Biochemist: The target is bacterial ferrous iron transport protein A, possibly just one domain of it. Its site is mostly strand, with neighbouring loops and a little helix. The binder is an antibody Fv.

Target sequence: MEGRVVLLNGDMVGVRLNDSSYSVFRMIDQLKQVPVEIGDSFIGSLSTTGPQLLLHCRTQQWVEVRIKLARSQIAAKTKRFIRSSTPRLAH

Starting design: VH: EVQLVQSGAEVKKPGESLKISCQAFGYTSKDYGDEWIRQMPGQGLEWIGLILPNYDYINYNENFKGQATLSADKSSSTAYLQWSSLKASDTAMYFCARSDFTSRGSPLLEYWGQGTMVTVSS VL: DVVMTQTPLSLPVTPGEPASISCTSGQSLLNSNGNTFLHWYLQKPGQSPKLLIYKVSNRASGVPDRFSGSGSGTDFTLKISRVEAEDVGVYFCSQALQIKRTFGQGTKLEIK

This is the structural model for those sequences.
């Protein structure tokens, strides 16, 4: 799956997938070494919840994430999920 | 047991093209990358590129962009390296390797083909 | 590119003696949550490279416990506590932080 970033809230990232569904993942990166921007592409197992290793295409780096919401067909549900989730703090 | 089997050694002239195959046996994950690495005689390892067959994604070492072409046939679990317009300096051992990227952590080059020796001489 | 530098490039060792190989990266290899994407490969004579140690200190399957890895950030060490004849070959460190892999120049371990 390829996902394009459409939503950001702290370490939470919402992506639109190739099949027009949505996934949400949390960045597992306390060092904040991978800057994520709206419009960025991620490649990997975006439709399976739990720990995943994704490719961040713009920086060409491997990024550890946790998929929290997989393949939601409803954009509003995806937006509410990101808003209701507490981001994990990087220190 | 996972095994990568590469096509046999080749002797080429400058200007000719090359196509090397790498067929995987015993591997069942869908989240894998096929990578190509070359080793010139008496030299170290040089990354050529990566293909993610299930994601239609290819990345090349910039030094080989325009010369190397990666492709794959998912139905036969076979990856290919094509090289256009060979030069004598392309004489090297060419390895395929496979990594799994579904787990936490860095992709590991856990499985390697036996290598394909390519000799380019006039 | 992340430059990887190994020392020494040639390492003659008497059997039964320890050996140590240093690897330095041009930038930190930490990716996330403290994981460090530094791996070691061994290429025995006439063979393909094989994974030896992954993520600094984890031995690959079948690797004897006389091999150990350590280090952090940009500085890493591979140690062999007692060298055996079968350990002959070229040792490469590699980074996998980026999709483009880079390798150290290799350390040729030989029995003297």
């Amino acid at each position: 799956m390829e996902g394009r970033v459409v939503l950001l809230n702290g370490d939470m990232v919402g992506v639109r997938l190739n099949d027009s569904s949505y996934s949400v993942f949390r960045m597992i990166d306390q060092l904040k070494q991978v800057p994520v921007e709206i419009g960025d592409s991620f490649i990997g197992s975006l439709s399976t919840t739990g720990p995943q290793l994704l490719l961040h295409c713009r920086t060409q780096q491997w990024v550890e994430v946790r998929i929290k919401l997989a393949r939601s067909q409803i954009a509003a549900k995806t937006k509410r999920f990101i808003r209701s989730s507490t981001p994990r703090l990087a220190h | 047991e996972v095994q990568l089997v590469q096509s046999g050694a080749e002797v080429k002239k400058p200007g000719e093209s090359l196509k090397i195959s790498c067929q995987a046996f015993g591997y069942t994950s869908k989240d894998y990358g096929d990578e190509w690495i070359r080793q010139m005689p008496g030299q170290g390892l040089e990354w050529i590129g990566l293909i993610l067959p299930n994601y239609d994604y290819i990345n090349y070492n910039e030094n080989f962009k325009g010369q190397a072409t990666l492709s794959a046939d998912k139905s036969s679990s076979t990856a290919y390296l094509q090289w256009s317009s060979l030069k004598a300096s392309d004489t090297a051992m060419y390895f395929c390797a496979r990594s799994d990227f579904t787990s936490r952590g860095s992709p590991l080059l856990e499985y390697w083909g036996q290598g394909t020796m390519v000799t380019v001489s006039s | 590119d992340v430059v990887m530098t190994q020392t020494p490039l040639s390492l003659p060792v008497t059997p039964g003696e320890p050996a140590s190989i240093s690897c330095t990266s041009g930038q930190s290899l930490l990716n996330s949550n403290g994981n460090t994407f530094l791996h070691w490969y061994l290429q025995k004579p006439g063979q393909s490279p094989k994974l030896l140690i992954y993520k600094v200190s984890n031995r690959a399957s079948g690797v004897p416990d006389r091999f150990s890895g350590s280090g952090s950030g940009t500085d890493f060490t591979l140690k062999i506590s007692r060298v055996e004849a079968e350990d002959v070959g070229v040792y490469f460190c590699s980074q996998a932080l980026q999709i483009k892999r880079t390798f150290g120049q290799g350390t040729k371990l030989e029995i003297k």

Structural biologist: Every structure and change in binding here is a computer prediction, not a measurement. Numbering runs sequentially along each chain. Binder residues are marked HC or LC, for heavy or light chain; unmarked residues are the target's.

Biochemist: HC Arg104 grazes Glu64, and LC Asn31 grazes Gln33 and Glu64. Is predicted binding enhanced by HC R104D with LC N31S?

Structural biologist: No, diminished. LC Ser31 hydrogen-bonds to Glu64, but HC Asp104 has no lasting contact. Swapping positive for negative charge near a glutamate may be the cost, though neither substitution is isolated.

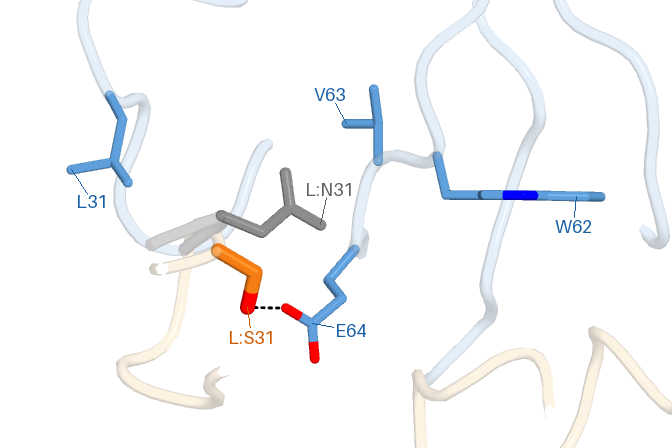
LC N31S near Leu31, Trp62 and Glu64, with the old side chain gray, the new one orange and the target's residues blue. Throughout, dashed lines are the polar contacts of just the one model drawn; some don't hold up in repeat predictions, and the text doesn't count them.

Biochemist: In CDR-H2, HC Tyr55 lies against Met1, Ile43 and Gly44 and hydrogen-bonds to Ser45. Is HC Y55D a predicted improvement on the incumbent, our best design so far?

Structural biologist: No, roughly equal. The aspartate still meets Ile43 and hydrogen-bonds to the Met1 backbone, perhaps offsetting the lost ring.

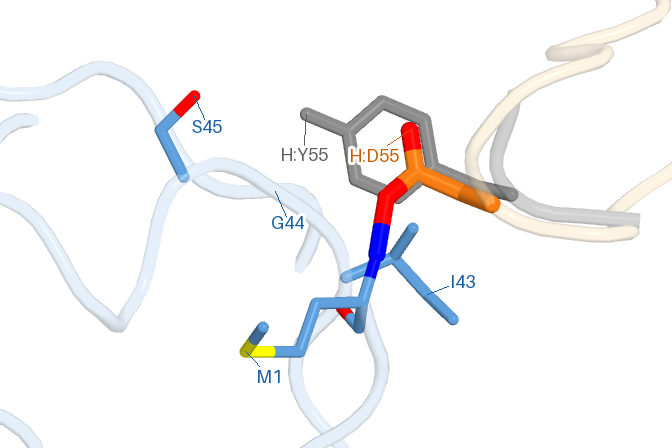
HC Y55D with Met1, Ile43, Gly44 and Ser45.

Biochemist: In CDR-L3, LC Leu97 skims Gln61 and Trp62, while LC Ile99 rests on Leu55 and Gln60, with a backbone-to-backbone hydrogen bond to Gln60. Do LC L97I and I99E improve computed affinity?

Structural biologist: No, it is steady. LC Ile97 stays peripheral. LC Glu99 keeps the backbone bond and the Leu55 contact, which may be enough, although hydrogen bonds from HC Asp31 to Ser45 and LC Asn35 to Glu64 disappear.

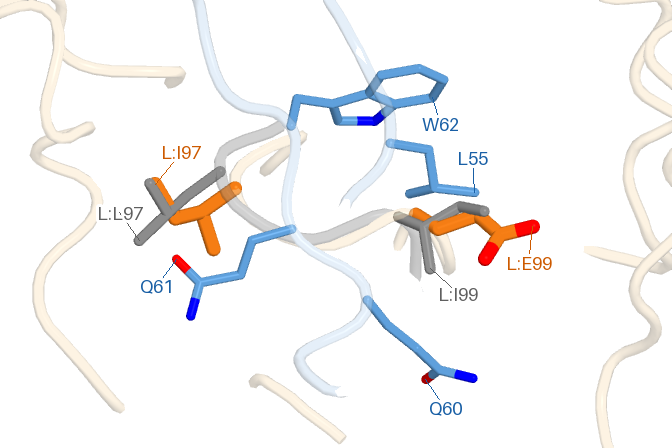
LC L97I and I99E with Leu55, Gln60, Gln61 and Trp62.

Biochemist: In CDR-H3, HC Pro107 sits on Leu53 and Trp62. If built, would HC P107G beat the incumbent when paired with LC N31S, at the residue grazing Gln33 and Glu64?

Structural biologist: Probably not; it is predicted to fall short. No reliable binding arrangement emerges, so new contacts can't be read. Glycine removes a nonpolar ring and frees the backbone, either of which could hurt.

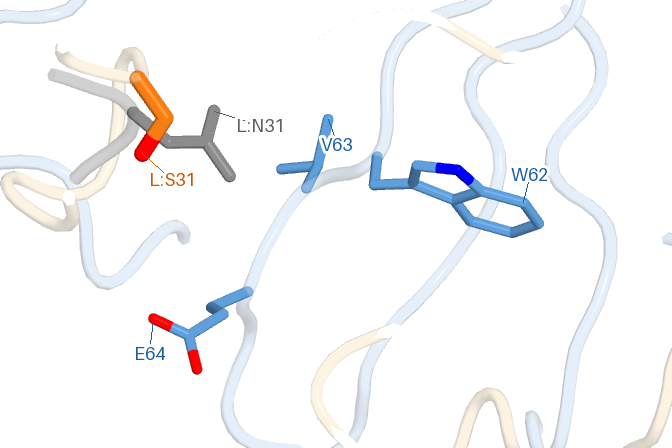
LC N31S near Trp62, Val63 and Glu64.

Biochemist: HC Gly105 brushes Leu53 and Glu64. Does HC G105L, with HC P107G replacing that same proline, show enhanced predicted affinity?

Structural biologist: No, diminished, and the placement is again uncertain. Both designs with HC Gly107 lose, which casts suspicion on it, but each carries another substitution.

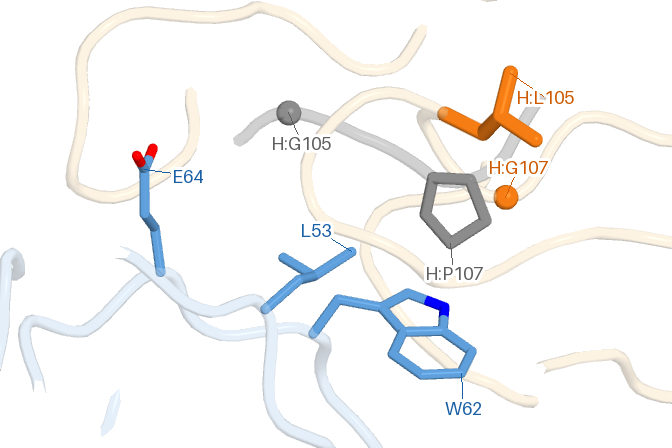
HC G105L and P107G with Leu53, Trp62 and Glu64.

Biochemist: Back to LC Ile99, on Leu55 and Gln60. What does LC I99L do to the modelled interaction?

Structural biologist: It tightens it, and this design becomes the incumbent. Leucine keeps those contacts and the backbone bond, and also reaches Trp62. Branching farther from the backbone probably fits this nonpolar patch better.

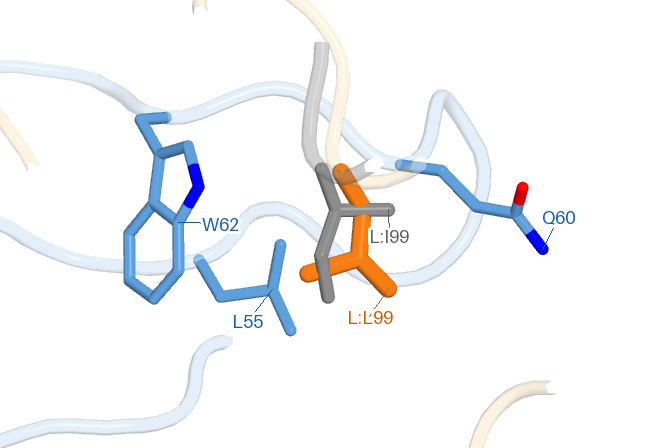
LC I99L with Leu55, Gln60 and Trp62.

Biochemist: Neither HC Ser103 nor LC Leu29 touches the target consistently. Is predicted binding enhanced by HC S103P with LC L29F?

Structural biologist: Yes, enhanced, and both carry forward. HC Pro103 settles against Pro51 and Gln52, and might stiffen CDR-H3. LC Phe29 still has no stable contact, so the proline is the likelier contributor, though an indirect effect remains possible.

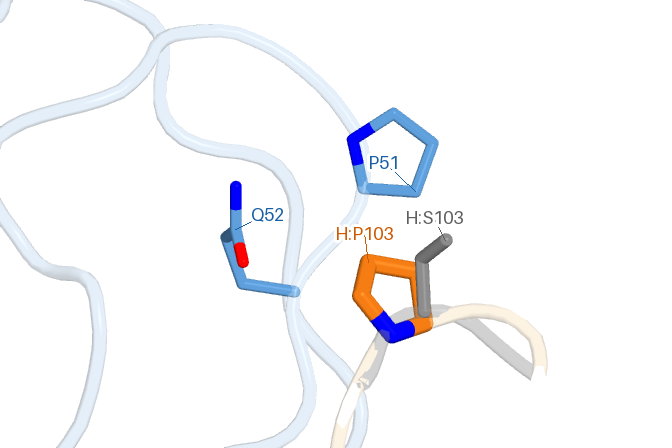
HC S103P with Pro51 and Gln52.

Biochemist: HC Tyr57 covers Ile43 and Leu55, and LC Ser32 lies against Asp29, hydrogen-bonding to its backbone. Is HC Y57V with LC S32L a predicted improvement?

Structural biologist: No, a large step backward. The valine hardly reaches either partner, and the leucine loses steady contact. Losing aromatic coverage and a hydroxyl's hydrogen bond could both matter.

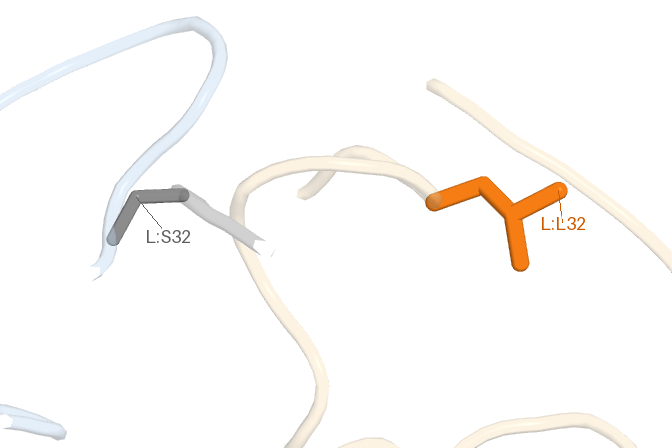
LC S32L, with the old binder laid onto the new pose and no target residue near enough to draw.

Biochemist: In this incumbent, HC Tyr55 lies on Met1, Ile43 and Gly44. Does HC Y55D improve computed affinity here?

Structural biologist: No, it drops. The aspartate again bonds to the Met1 backbone and meets Ile43, so its contacts don't explain why it was tolerated before. A substitution's effect can apparently depend on the rest of the design.

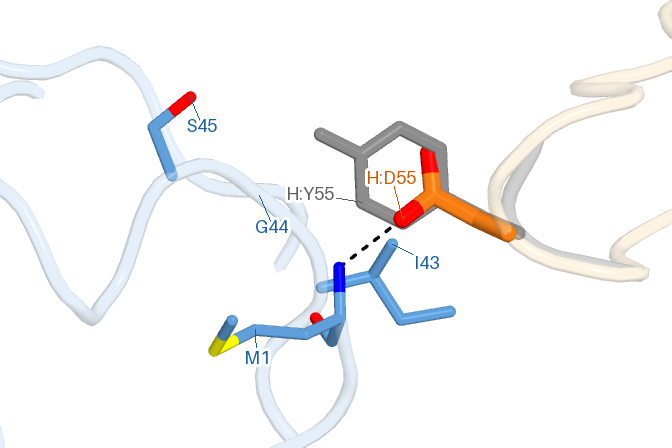
HC Y55D beside Met1, Ile43, Gly44 and Ser45.

Biochemist: Would HC Y55W, a larger ring on that same surface, beat the incumbent?

Structural biologist: Probably not; the prediction has it falling short. Tryptophan keeps Ile43 and Gly44 but loses Met1, and LC Asn35 no longer rests on Glu64. The extra bulk may shift the fit.

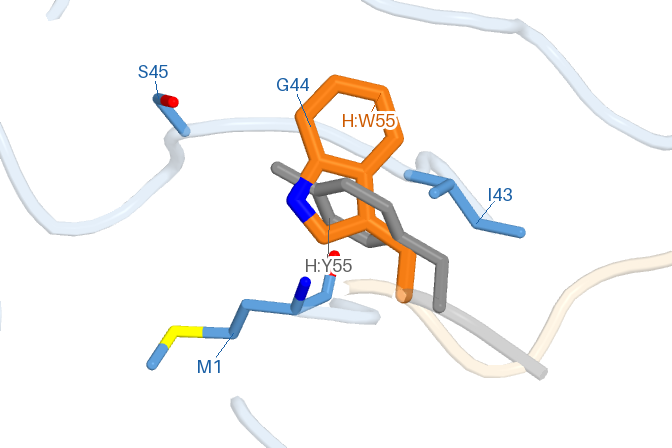
HC Y55W with Met1, Ile43, Gly44 and Ser45.

Biochemist: In CDR-L1, LC Asn33 only skims Ile28 and Glu64. Does LC N33V show enhanced predicted affinity?

Structural biologist: No, comparable. Valine makes no persistent contact, and LC Gln98 loses its packing on Gln61. The asparagine seems to contribute little.

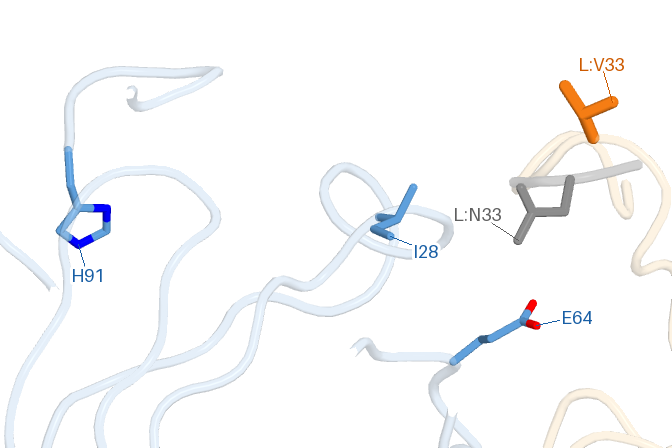
LC N33V near Ile28, Glu64 and His91.

Biochemist: HC Tyr57 covers Ile43 and Leu55; LC Leu99 meets Leu55, Gln60 and Trp62. What do HC Y57F and LC L99R do to the modelled interaction?

Structural biologist: They loosen it greatly, leaving no trustworthy pose. A long, positive side chain on that nonpolar patch is a plausible cause, but the missing tyrosine hydroxyl can't be ruled out.

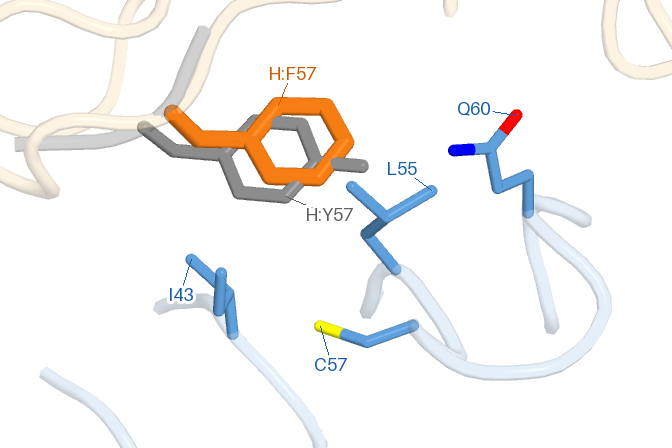
HC Y57F with Ile43, Leu55, Cys57 and Gln60.

Biochemist: HC Phe101 presses on Leu53 and Trp62, and LC Asn33 skims Ile28 and Glu64. Is predicted binding enhanced by HC F101V with LC N33R?

Structural biologist: No, diminished. The valine keeps Trp62 but loses Leu53, and LC Arg33 lands near the like-charged Arg88. Either could outweigh the gains elsewhere: HC Leu52 against Trp62, and a salt bridge from LC Lys55 to Glu64.

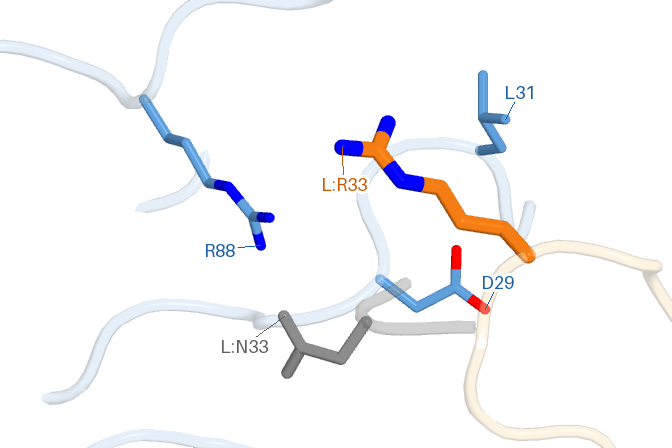
LC N33R near Asp29, Leu31 and Arg88, with the old binder laid onto the new pose.

Biochemist: HC Pro107 sits on Leu53 and Trp62, and LC Asn31 now grazes Asp29, Gln33 and Glu64. Is HC P107L with LC N31S a predicted improvement?

Structural biologist: Yes, an improvement, and the new incumbent. HC Leu107 keeps both partners, while LC Ser31 just brushes Leu31. That serine also appears in losing designs, so I suspect the leucine, though it isn't isolated. Nonpolar bulk may matter more here than proline's rigidity.

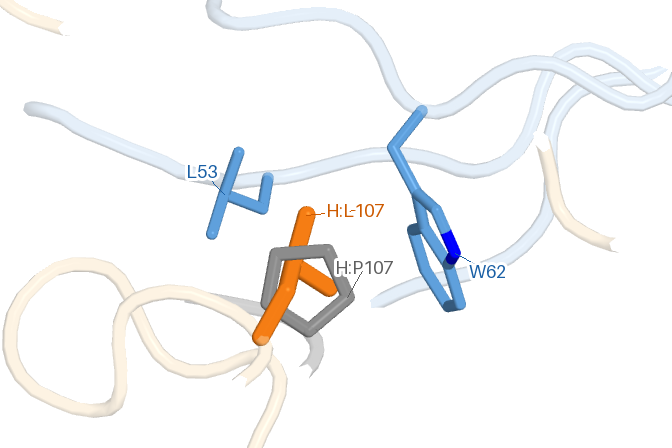
HC P107L with Leu53 and Trp62.

Biochemist: LC Leu30 makes only glancing contact with Leu31. Does LC L30Q improve computed affinity?

Structural biologist: No, it holds steady. The glutamine grazes Gln30 instead. This edge position probably buries too little for polarity to matter.

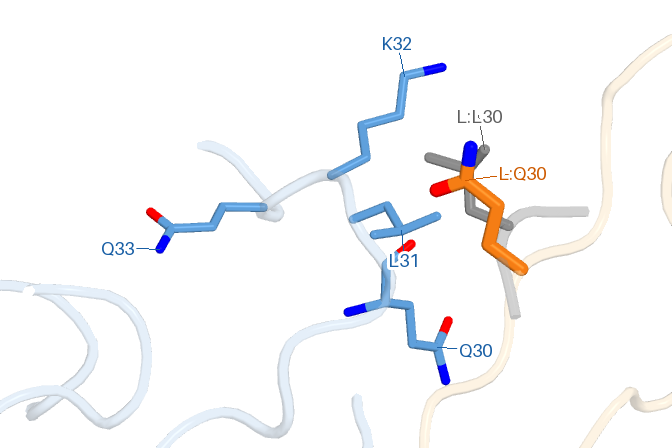
LC L30Q near Gln30, Leu31, Lys32 and Gln33.

Biochemist: LC Leu99 has its side chain on Leu55, Gln60 and Trp62, and its backbone bonded to Gln60. Would LC L99G beat the incumbent?

Structural biologist: Probably not; it is predicted to fall far short. Glycine merely skims Gln60, Gln61 and Trp62, the backbone bond goes, and LC Gln98 leaves Gln61, though HC Asn59 gains a hydrogen bond to Gln60. The side chain likely both fills the patch and holds the backbone in register.

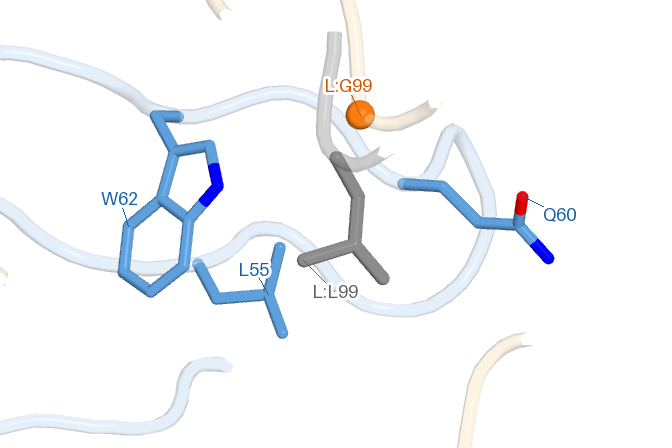
LC L99G with Leu55, Gln60 and Trp62.

Biochemist: HC Leu52 lightly touches Ile43, Leu55 and Trp62, and LC Ala96 grazes Trp62. Does HC L52W with LC A96I show enhanced predicted affinity?

Structural biologist: No, sharply diminished. HC Trp52 packs against all of those neighbours, while LC Ile96 still only grazes Trp62. The contacts don't explain the loss; crowding is one possibility.

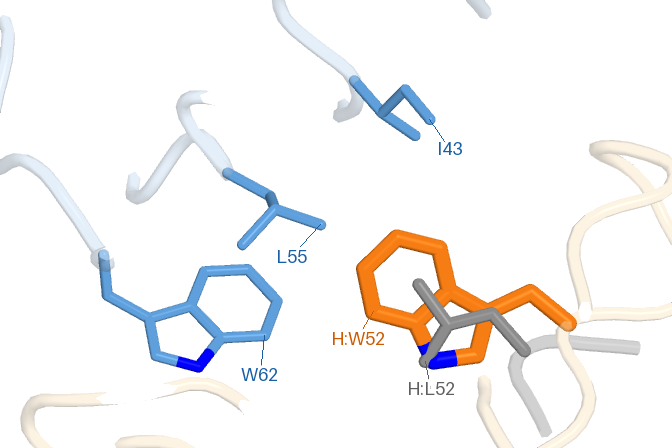
HC L52W with Ile43, Leu55 and Trp62.

Biochemist: Which design is best overall?

Structural biologist: The one with HC S103P and P107L and LC L29F, N31S and I99L. It is predicted to bind far better than the start, with moderate confidence in the interface.

Final design: VH: EVQLVQSGAEVKKPGESLKISCQAFGYTSKDYGDEWIRQMPGQGLEWIGLILPNYDYINYNENFKGQATLSADKSSSTAYLQWSSLKASDTAMYFCARSDFTPRGSLLLEYWGQGTMVTVSS VL: DVVMTQTPLSLPVTPGEPASISCTSGQSFLSSNGNTFLHWYLQKPGQSPKLLIYKVSNRASGVPDRFSGSGSGTDFTLKISRVEAEDVGVYFCSQALQLKRTFGQGTKLEIK

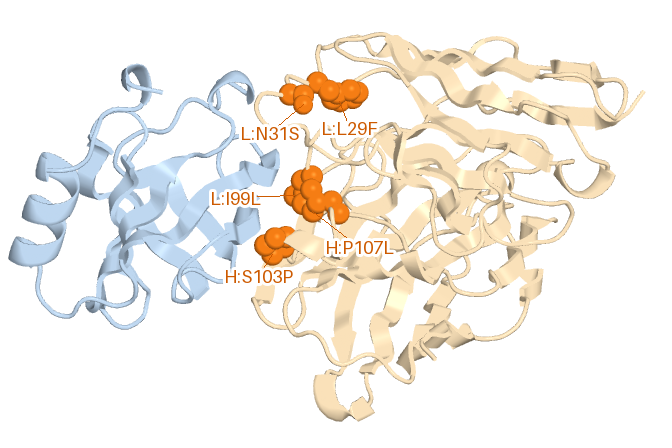
The whole final complex, target pale blue and binder pale orange, with side chains that differ from the start as orange spheres.

Biochemist: So what does this target want from a binder?

Structural biologist: The predictions favor well-fitted nonpolar coverage of Leu53, Leu55 and Trp62, supplied by leucines at LC 99 and HC 107 and phenylalanine at HC 101. LC Leu99 has the clearest support. They also favor tyrosines at HC 55 and 57 over Ile43 and its neighbours, and proline at HC 103 against Pro51 and Gln52.

Around this core, the modelled hydrogen bonds come from the backbones of LC 97 and 99 to Trp62 and Gln60, and from small polar side chains: HC Asp31 to Ser45, LC Ser32 to Asp29, and LC Asn35 to Glu64.

The predictions disfavor glycine at LC 99 and either aspartate or tryptophan at HC 55. With less certainty, because the substitutions come in pairs, they argue against glycine at HC 107, shrinking the aromatics at HC 57 or 101, arginine at LC 99, extra bulk at HC 52 or LC 96, and like charges near Glu64 or Arg88.